# Substitutions in a minibinder against proline dehydrogenase

The target is proline dehydrogenase from Actinomycetes, an enzyme that oxidizes proline.

Target sequence: MFGSLLLAGSRSPLARRAVSGFPLTRKVVERFVAGESPDDAVTATRRLTGAGLAVTIDHLGEEVRDTQATIDAVKAYVTLLGALRPLELGRRAEVSVKLSALGQALDAPMALDNARRICEAARDCGSTVTLDMEDHTTVDSTLEILRALREDFPETGVAIQAYLFRSEGDCRDLAGSRVRLVKGAYSEPATVAYQKKAHVDMAYVRCLKILMEGTGYPMVATHDDRLIAITELLADRNDRDRDSYEYQMLYGIRTDKQEALAGAGSRIRVYVPYGDDWYGYFMRRLAERPANVGFFLRSLRGK

Starting binder, 67 residues: RKNLTPKEKKALIKRLFKKSFKRFKAMKEEARRNNDYYSDDDDDDGGDNDEIDYRKFAPLVKEAVKD

Backbone model:
């Protein structure tokens, strides 16, 4: 119930305007979002890669309602990637893309063409794209677009949400490729997704096991030390080199752990959001964990 | 590994659990020292309670090592 109320609030234009107008909100945004401009994302990328971390950069744009908005979204990614290209970071700086921003709900072939343009720009940087997964109704379309992209961009990654019943099977199909495993952040009906945290945790481990037993490149997105310990267990059991999988964590969250993982020789990639529409990003974080309210309030006090 | 007896499987699972739980507890202690705590669904204040930690961790190990 509480998560559903937060998700409903994330869609309210009036609530968005009220929250974004507070000066203290800006301090929280600065901790957990790189900034509004491509230059802000590049600055964060230089700092993180200089510390031995990789990044995946997500552009936080407004909700797409028409073709023009998809053109703006593509331009934003192409501009960002153009600014990253002189840094010669290769795979250390990739981008994360939501197909809804590219017009998936309007016209799937258009979303594919838009995604190709972003993949071309990423390839020019020696890098790639990871497709974020959204609600359960988009999974089939996302995987179909992924297959088409991989014809020319075989290193394209995709996020899979462990809490969906289907995801164990999808992980089996994708275990030879680049997969970001997340628990899930969208409100889903009990007919398609696990509802209890303990069940979601178990589903995460089942999916993770499949990926770690496969020949691909698992991208283990979690802040949970239990799941990190399980990942190391599975890496040991499957004789995985540290170069064959990575951890992923959110910008500004568990930054000491991010550095500790890198210092211990693990690959760690930071999910770096930037752009004007950060409100929806924060509401999804709060919906994941109501305790994040306290975490964000403590951040305002300087820690 | 498919040829282990039930007794050998039990011993293996116990060893893997012990190693993995030790790793988890070390990570938890480091996070506490650094004030770098970020926990899911935690009615638990991140306190040092081995029984609660064991209960929340043991099923994950069992799932990870299932045949």

The site is mostly helical, with hydrophobic residues (M202, V205, I230, L233, L234) among charged ones such as K183, D225, R226 and R254. The binder meets it with two helices and the acidic loop between them. All structures and binding effects described here come from computation, and none has been measured.

## 1. Positions 27 and 39

The design substitutes M to L at position 27, in helix 1, and S to N at position 39, in the loop. M27 rests against target D225 and I228, while S39 has no consistent partner. It underperforms the start by a wide margin in silico. The binder adopts a different pose, with neither new residue in steady contact. This pair alone cannot show which is responsible.

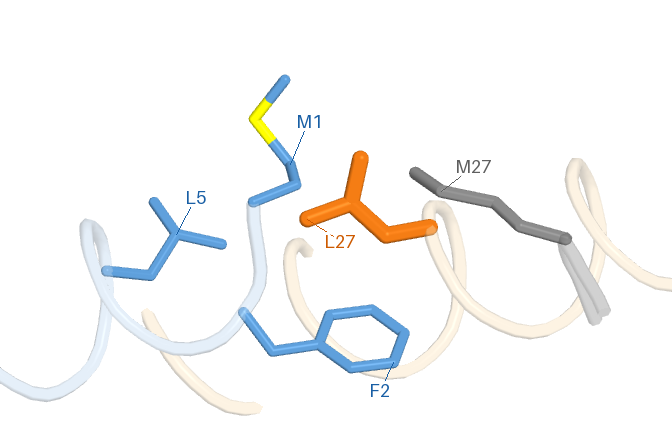
M to L at position 27 near target M1, F2 and L5, with the old binder overlaid on the new pose (old side chain gray, new orange, target blue). Only one of the repeated predictions is pictured each time, with dashes for its possible hydrogen bonds; the text follows the consensus of the predictions, so the two can differ.

## 2. Position 27

M to L at position 27 now comes alone, replacing the side chain against target D225 and I228. It is predicted to be strongly deleterious. L27 meets target K257 in a shifted pose. Binder L16 leaves target R237, and binder K19 and R23 lose their salt bridges to target D236. Branched leucine may fit poorly where flexible methionine lies, displacing the helix.

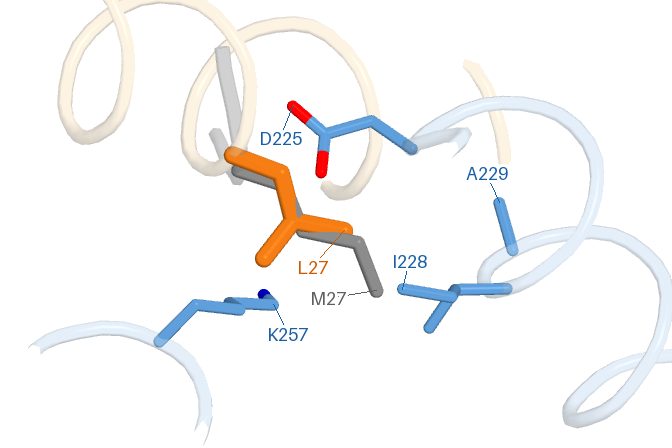
M to L at position 27, with target D225, I228, A229 and K257.

## 3. Position 63

E to K at position 63 reverses a helix 2 charge lying against target M202, V205 and R206. In silico, the design falls far behind and has no reliable placement. Repulsion between lysine and target R206 is a plausible cause.

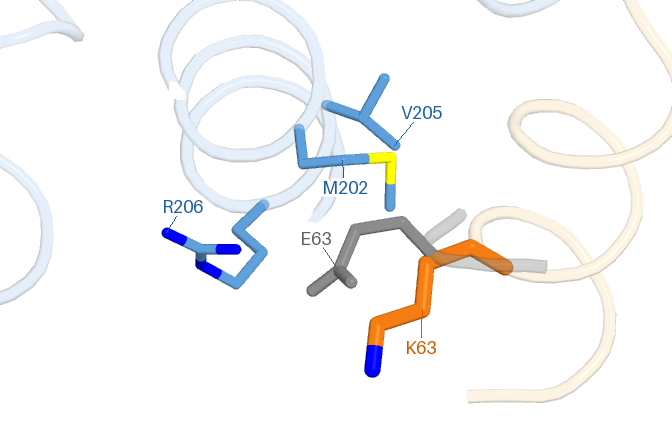
E to K at position 63, with target M202, V205 and R206.

## 4. Position 61

V to I at position 61 adds a carbon to a helix 2 side chain touching target I230. The predicted effect is severely deleterious. The pose becomes uncertain, leaving no contacts to explain why so small a change costs so much.

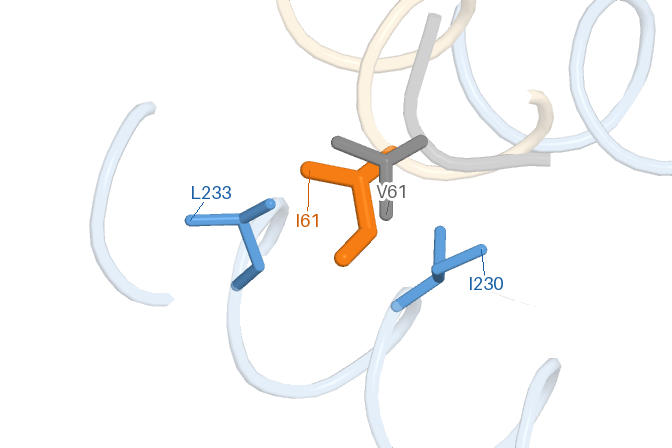
V to I at position 61, with target I230 and L233.

## 5. Position 41

D to W at position 41 replaces a loop aspartate that lies against target K197. The design greatly underperforms in silico, and its position on the target is unresolved. A small acid probably suits the neighboring lysine better than a bulky, neutral indole does.

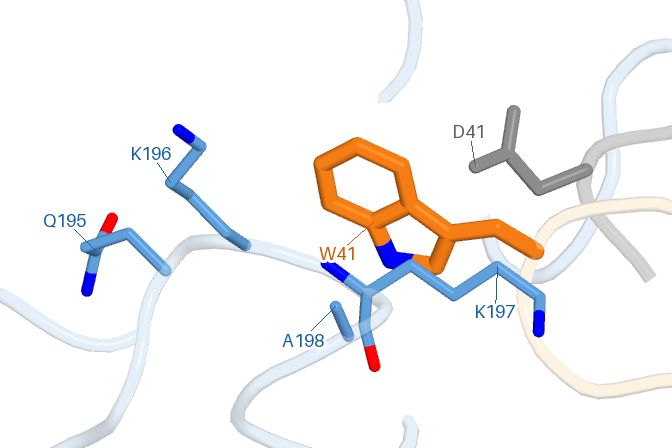
D to W at position 41, overlaid on the earlier pose, with target Q195, K196, K197 and A198.

## 6. Position 36

The substitution is D to P at position 36, in the loop. D36 forms a salt bridge and a backbone hydrogen bond with target R254, hydrogen bonds to the backbone of target K257, and sits against the like-charged target D256. Proline is predicted to be highly deleterious. No dependable pose emerges, perhaps because proline removes both the carboxylate and the backbone NH while constraining the loop.

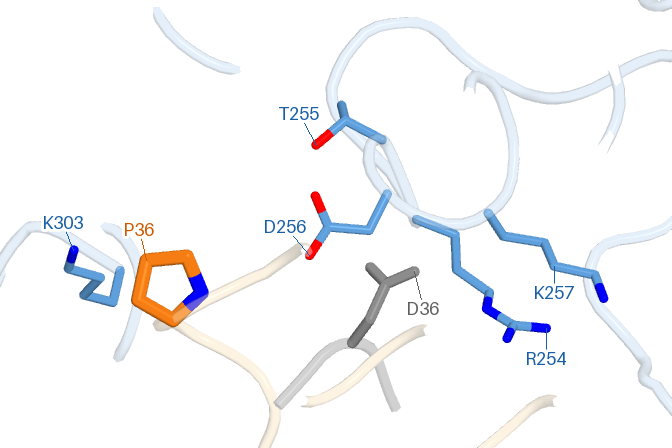
D to P at position 36, with target R254, T255, D256 and K257.

## 7. Positions 60 and 67

L to E at position 60 accompanies D to L at position 67. In helix 2, L60 nestles among target D201, M202, V205, R226 and I230, whereas terminal D67 only grazes target K209. The pair underperforms badly in silico, and the binder cannot be placed with confidence. Putting a charge into a partly hydrophobic patch is the likelier cause, though neither substitution is isolated.

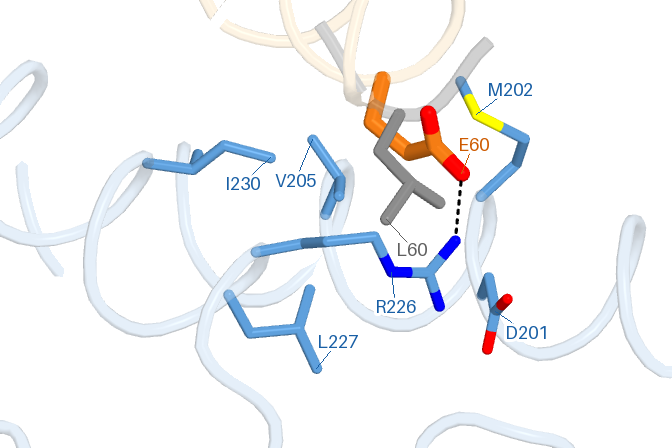
L to E at position 60, with target D201, M202, V205, R226 and I230.

## 8. Position 24

F to Y at position 24 adds a hydroxyl to a helix 1 ring resting on target D225 and R226. It is predicted to be beneficial, and this replaces the start as the best design so far. Y24 keeps the same partners. A more polar ring may suit these charged neighbors, but no new hydrogen bond appears to explain the gain.

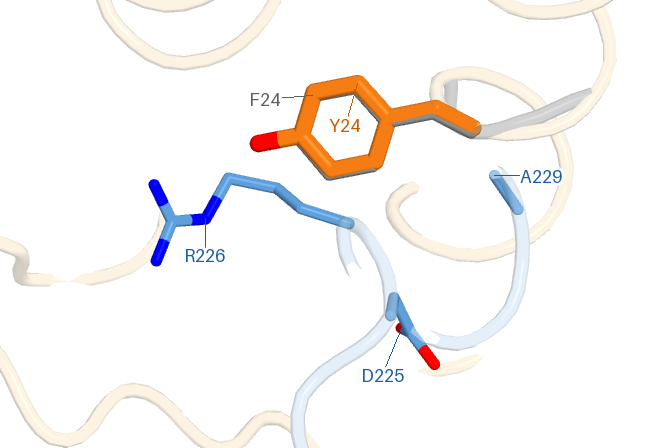
F to Y at position 24, with target D225, R226 and A229.

## 9. Positions 35 and 36

With Y24 retained, the loop takes N to E at position 35 and D to Q at position 36. N35 has no regular target contact, while D36 bonds to target R254 and K257. The design falls well short of the best so far in silico. The pose shifts and E35 finds no steady partner. Q36 still touches target R254 and D256, but without the salt bridge or hydrogen bonds. Their loss probably matters, although E35 may contribute.

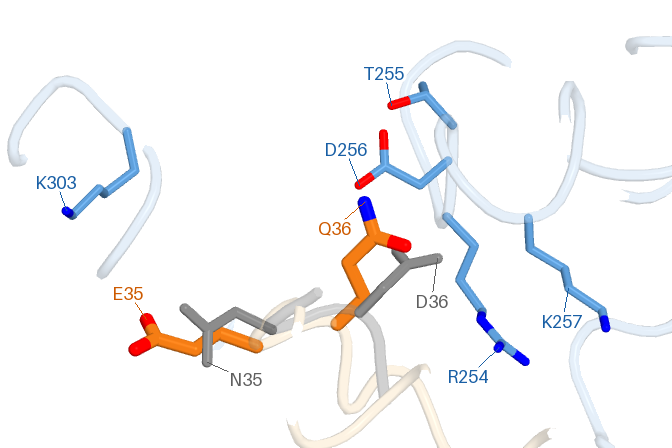
N to E at position 35 and D to Q at position 36, with target R254, D256 and K257.

## 10. Positions 36 and 67

D to F at position 36 replaces the acid paired with target R254, and D to T at position 67 alters the terminus brushing target K209. Together they are predicted to be strongly deleterious. F36 retains only target D256, and T67 stays marginal. Binder D40 and L60 gain contact with target D224 and M202, respectively, apparently too little to offset the polar bonds lost at position 36.

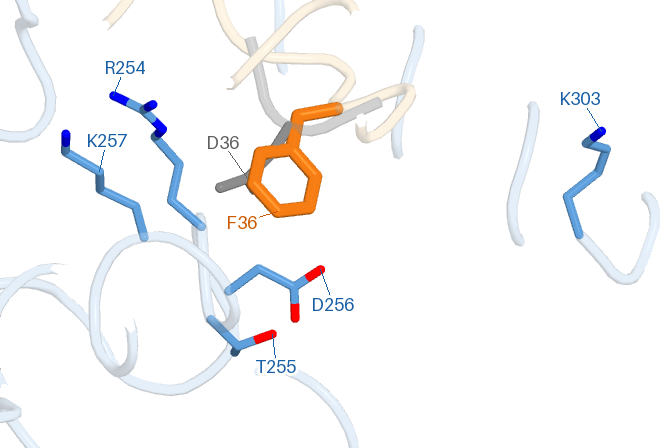
D to F at position 36, with target R254, T255, D256 and K257.

## 11. Positions 1 and 57

This design combines R to P at position 1 with F to L at position 57. Terminal R1 skims target R237, and F57, in helix 2, covers target R226, A229 and I230. It underperforms heavily in silico and yields no trustworthy pose. Leucine may fail to fill the ring's space, but an effect of the proline cannot be excluded.

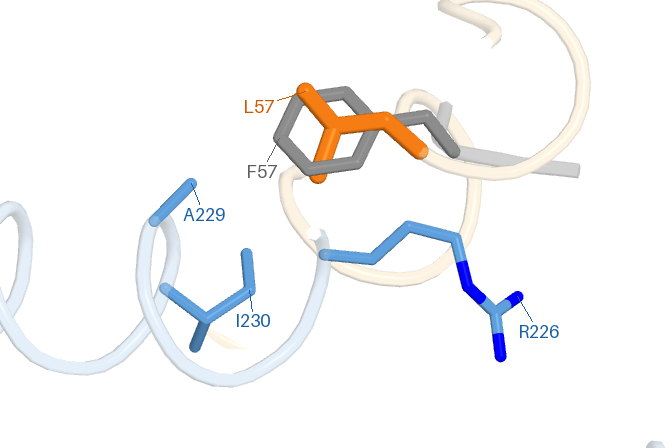
F to L at position 57, with target R226, A229 and I230.

## 12. Positions 48 and 61

D to I at position 48 comes with V to F at position 61. Loop residue D48 makes no lasting contact, and V61 touches target I230. The design outperforms the best so far in silico, so both substitutions carry forward.

I48 remains unengaged, while F61 lies against target L233. Binder Y38 regains a hydrogen bond to target N292, and binder L60 its contact with target M202, both seen in the start. Given the isoleucine result, ring shape and reach may matter more than added bulk at position 61, though I48 could share the credit.

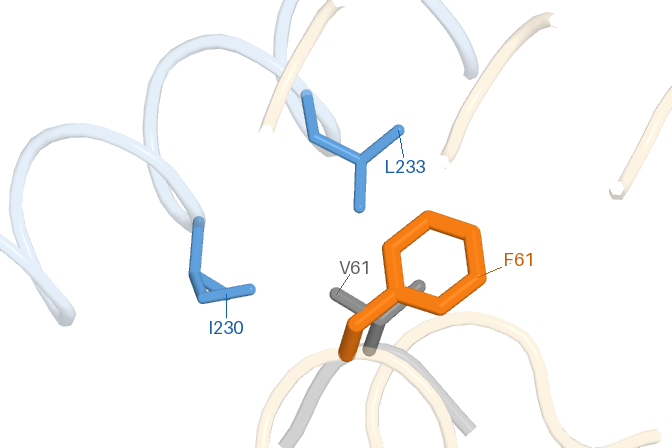
V to F at position 61, with target I230 and L233.

## 13. Position 62

K to L at position 62 changes a helix 2 residue without a stable target partner. A large deleterious effect is predicted, and the pose is no longer well defined. The contacts do not explain this, but the position may need a polar, solvent-facing side chain.

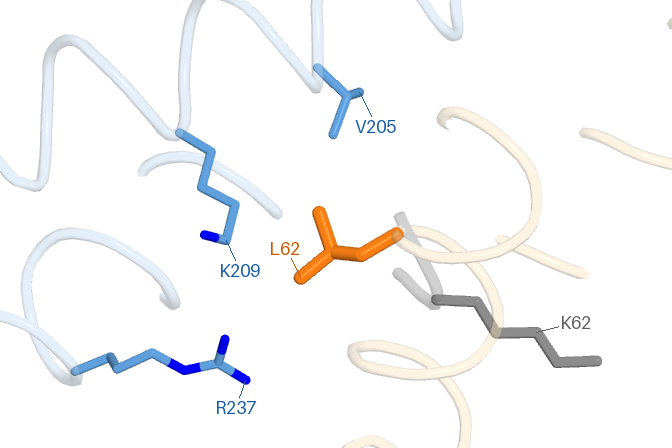
K to L at position 62, with target V205, K209 and R237.

## 14. Positions 31 and 39

A to S at position 31, in helix 1, joins S to D at position 39, in the loop. A31 lightly contacts target D225 and R254, and S39 grazes target R289, N292 and F295. The pair is predicted to be roughly neutral and is not kept. S31 hydrogen bonds to target D225 and R254, D39 only brushes target R289, and binder V65 loses target R237. These gains and losses may cancel.

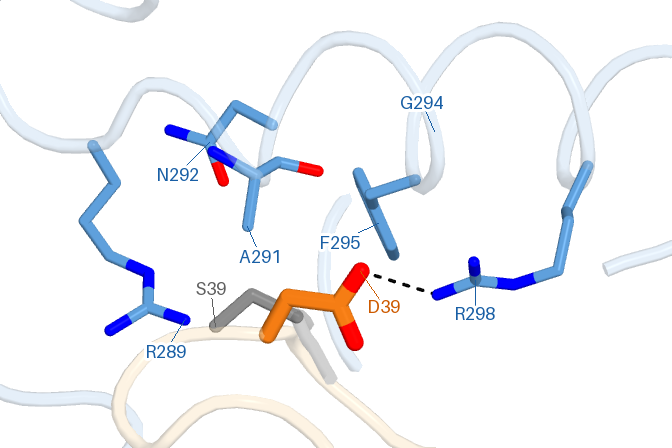
S to D at position 39, with target R289, N292, F295 and R298.

## 15. Positions 25 and 42

The substitutions are K to R at position 25, in helix 1, and D to P at position 42, in the loop. Neither original residue consistently reaches the target. The combination is predicted to be beneficial, and both are kept.

R25 has no steady partner, and P42 just reaches target P290. Binder M27 adds contact with target K257, and binder D40 gains a salt bridge to target K183 while nearing the like-charged D201. Binder Y38 loses target N292. Proline may favor a useful loop shape, but its effect is not separated from that of R25.

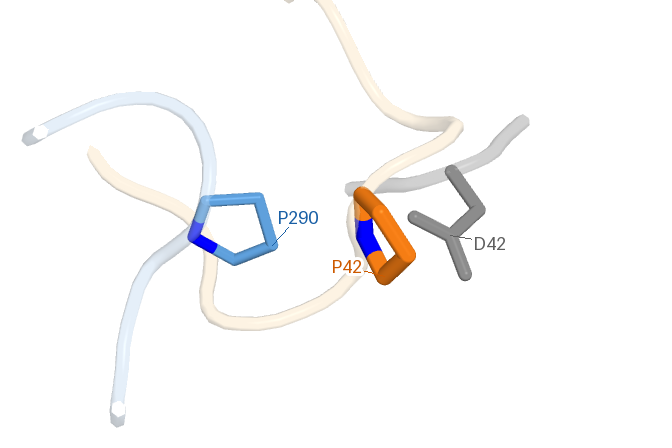
D to P at position 42 beside target P290, with the old binder overlaid on the new pose.

## The final design and what the target favors

Design 15 is the best overall. It carries Y24, R25, P42, I48 and F61, far outperforms the start in silico, and has a confidently predicted interface.

Final sequence: RKNLTPKEKKALIKRLFKKSFKRYRAMKEEARRNNDYYSDDPDDDGGINDEIDYRKFAPLFKEAVKD

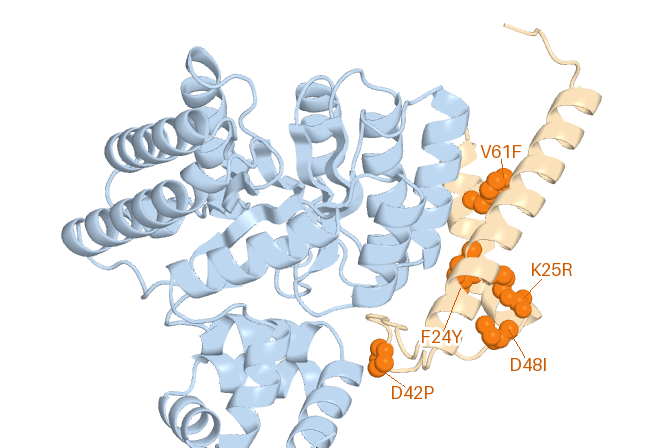
The final complex, with the target pale blue, the binder pale orange and side chains that differ from the start as orange spheres.

On binder helix 2, the predictions favor hydrophobic F57, L60, F61 and A64 over target M202, V205, I230, L233 and L234, with an acid at position 63 beside target R206. On helix 1, they favor tyrosine at 24 and methionine at 27 near target D225, with R23 pairing with target D236. In the loop, they favor aspartate at 36 for target R254, and acids at 40 and 41 facing target K183 and K197. Support for binder I48 with F61, and R25 with P42, applies only to the pairs.

The predictions argue against leucine at 27 or 62, proline at 36, tryptophan at 41, isoleucine at 61 and lysine at 63. Paired substitutions also caution against other uncharged residues at 36, losing the ring at 57 and placing an acid at 60.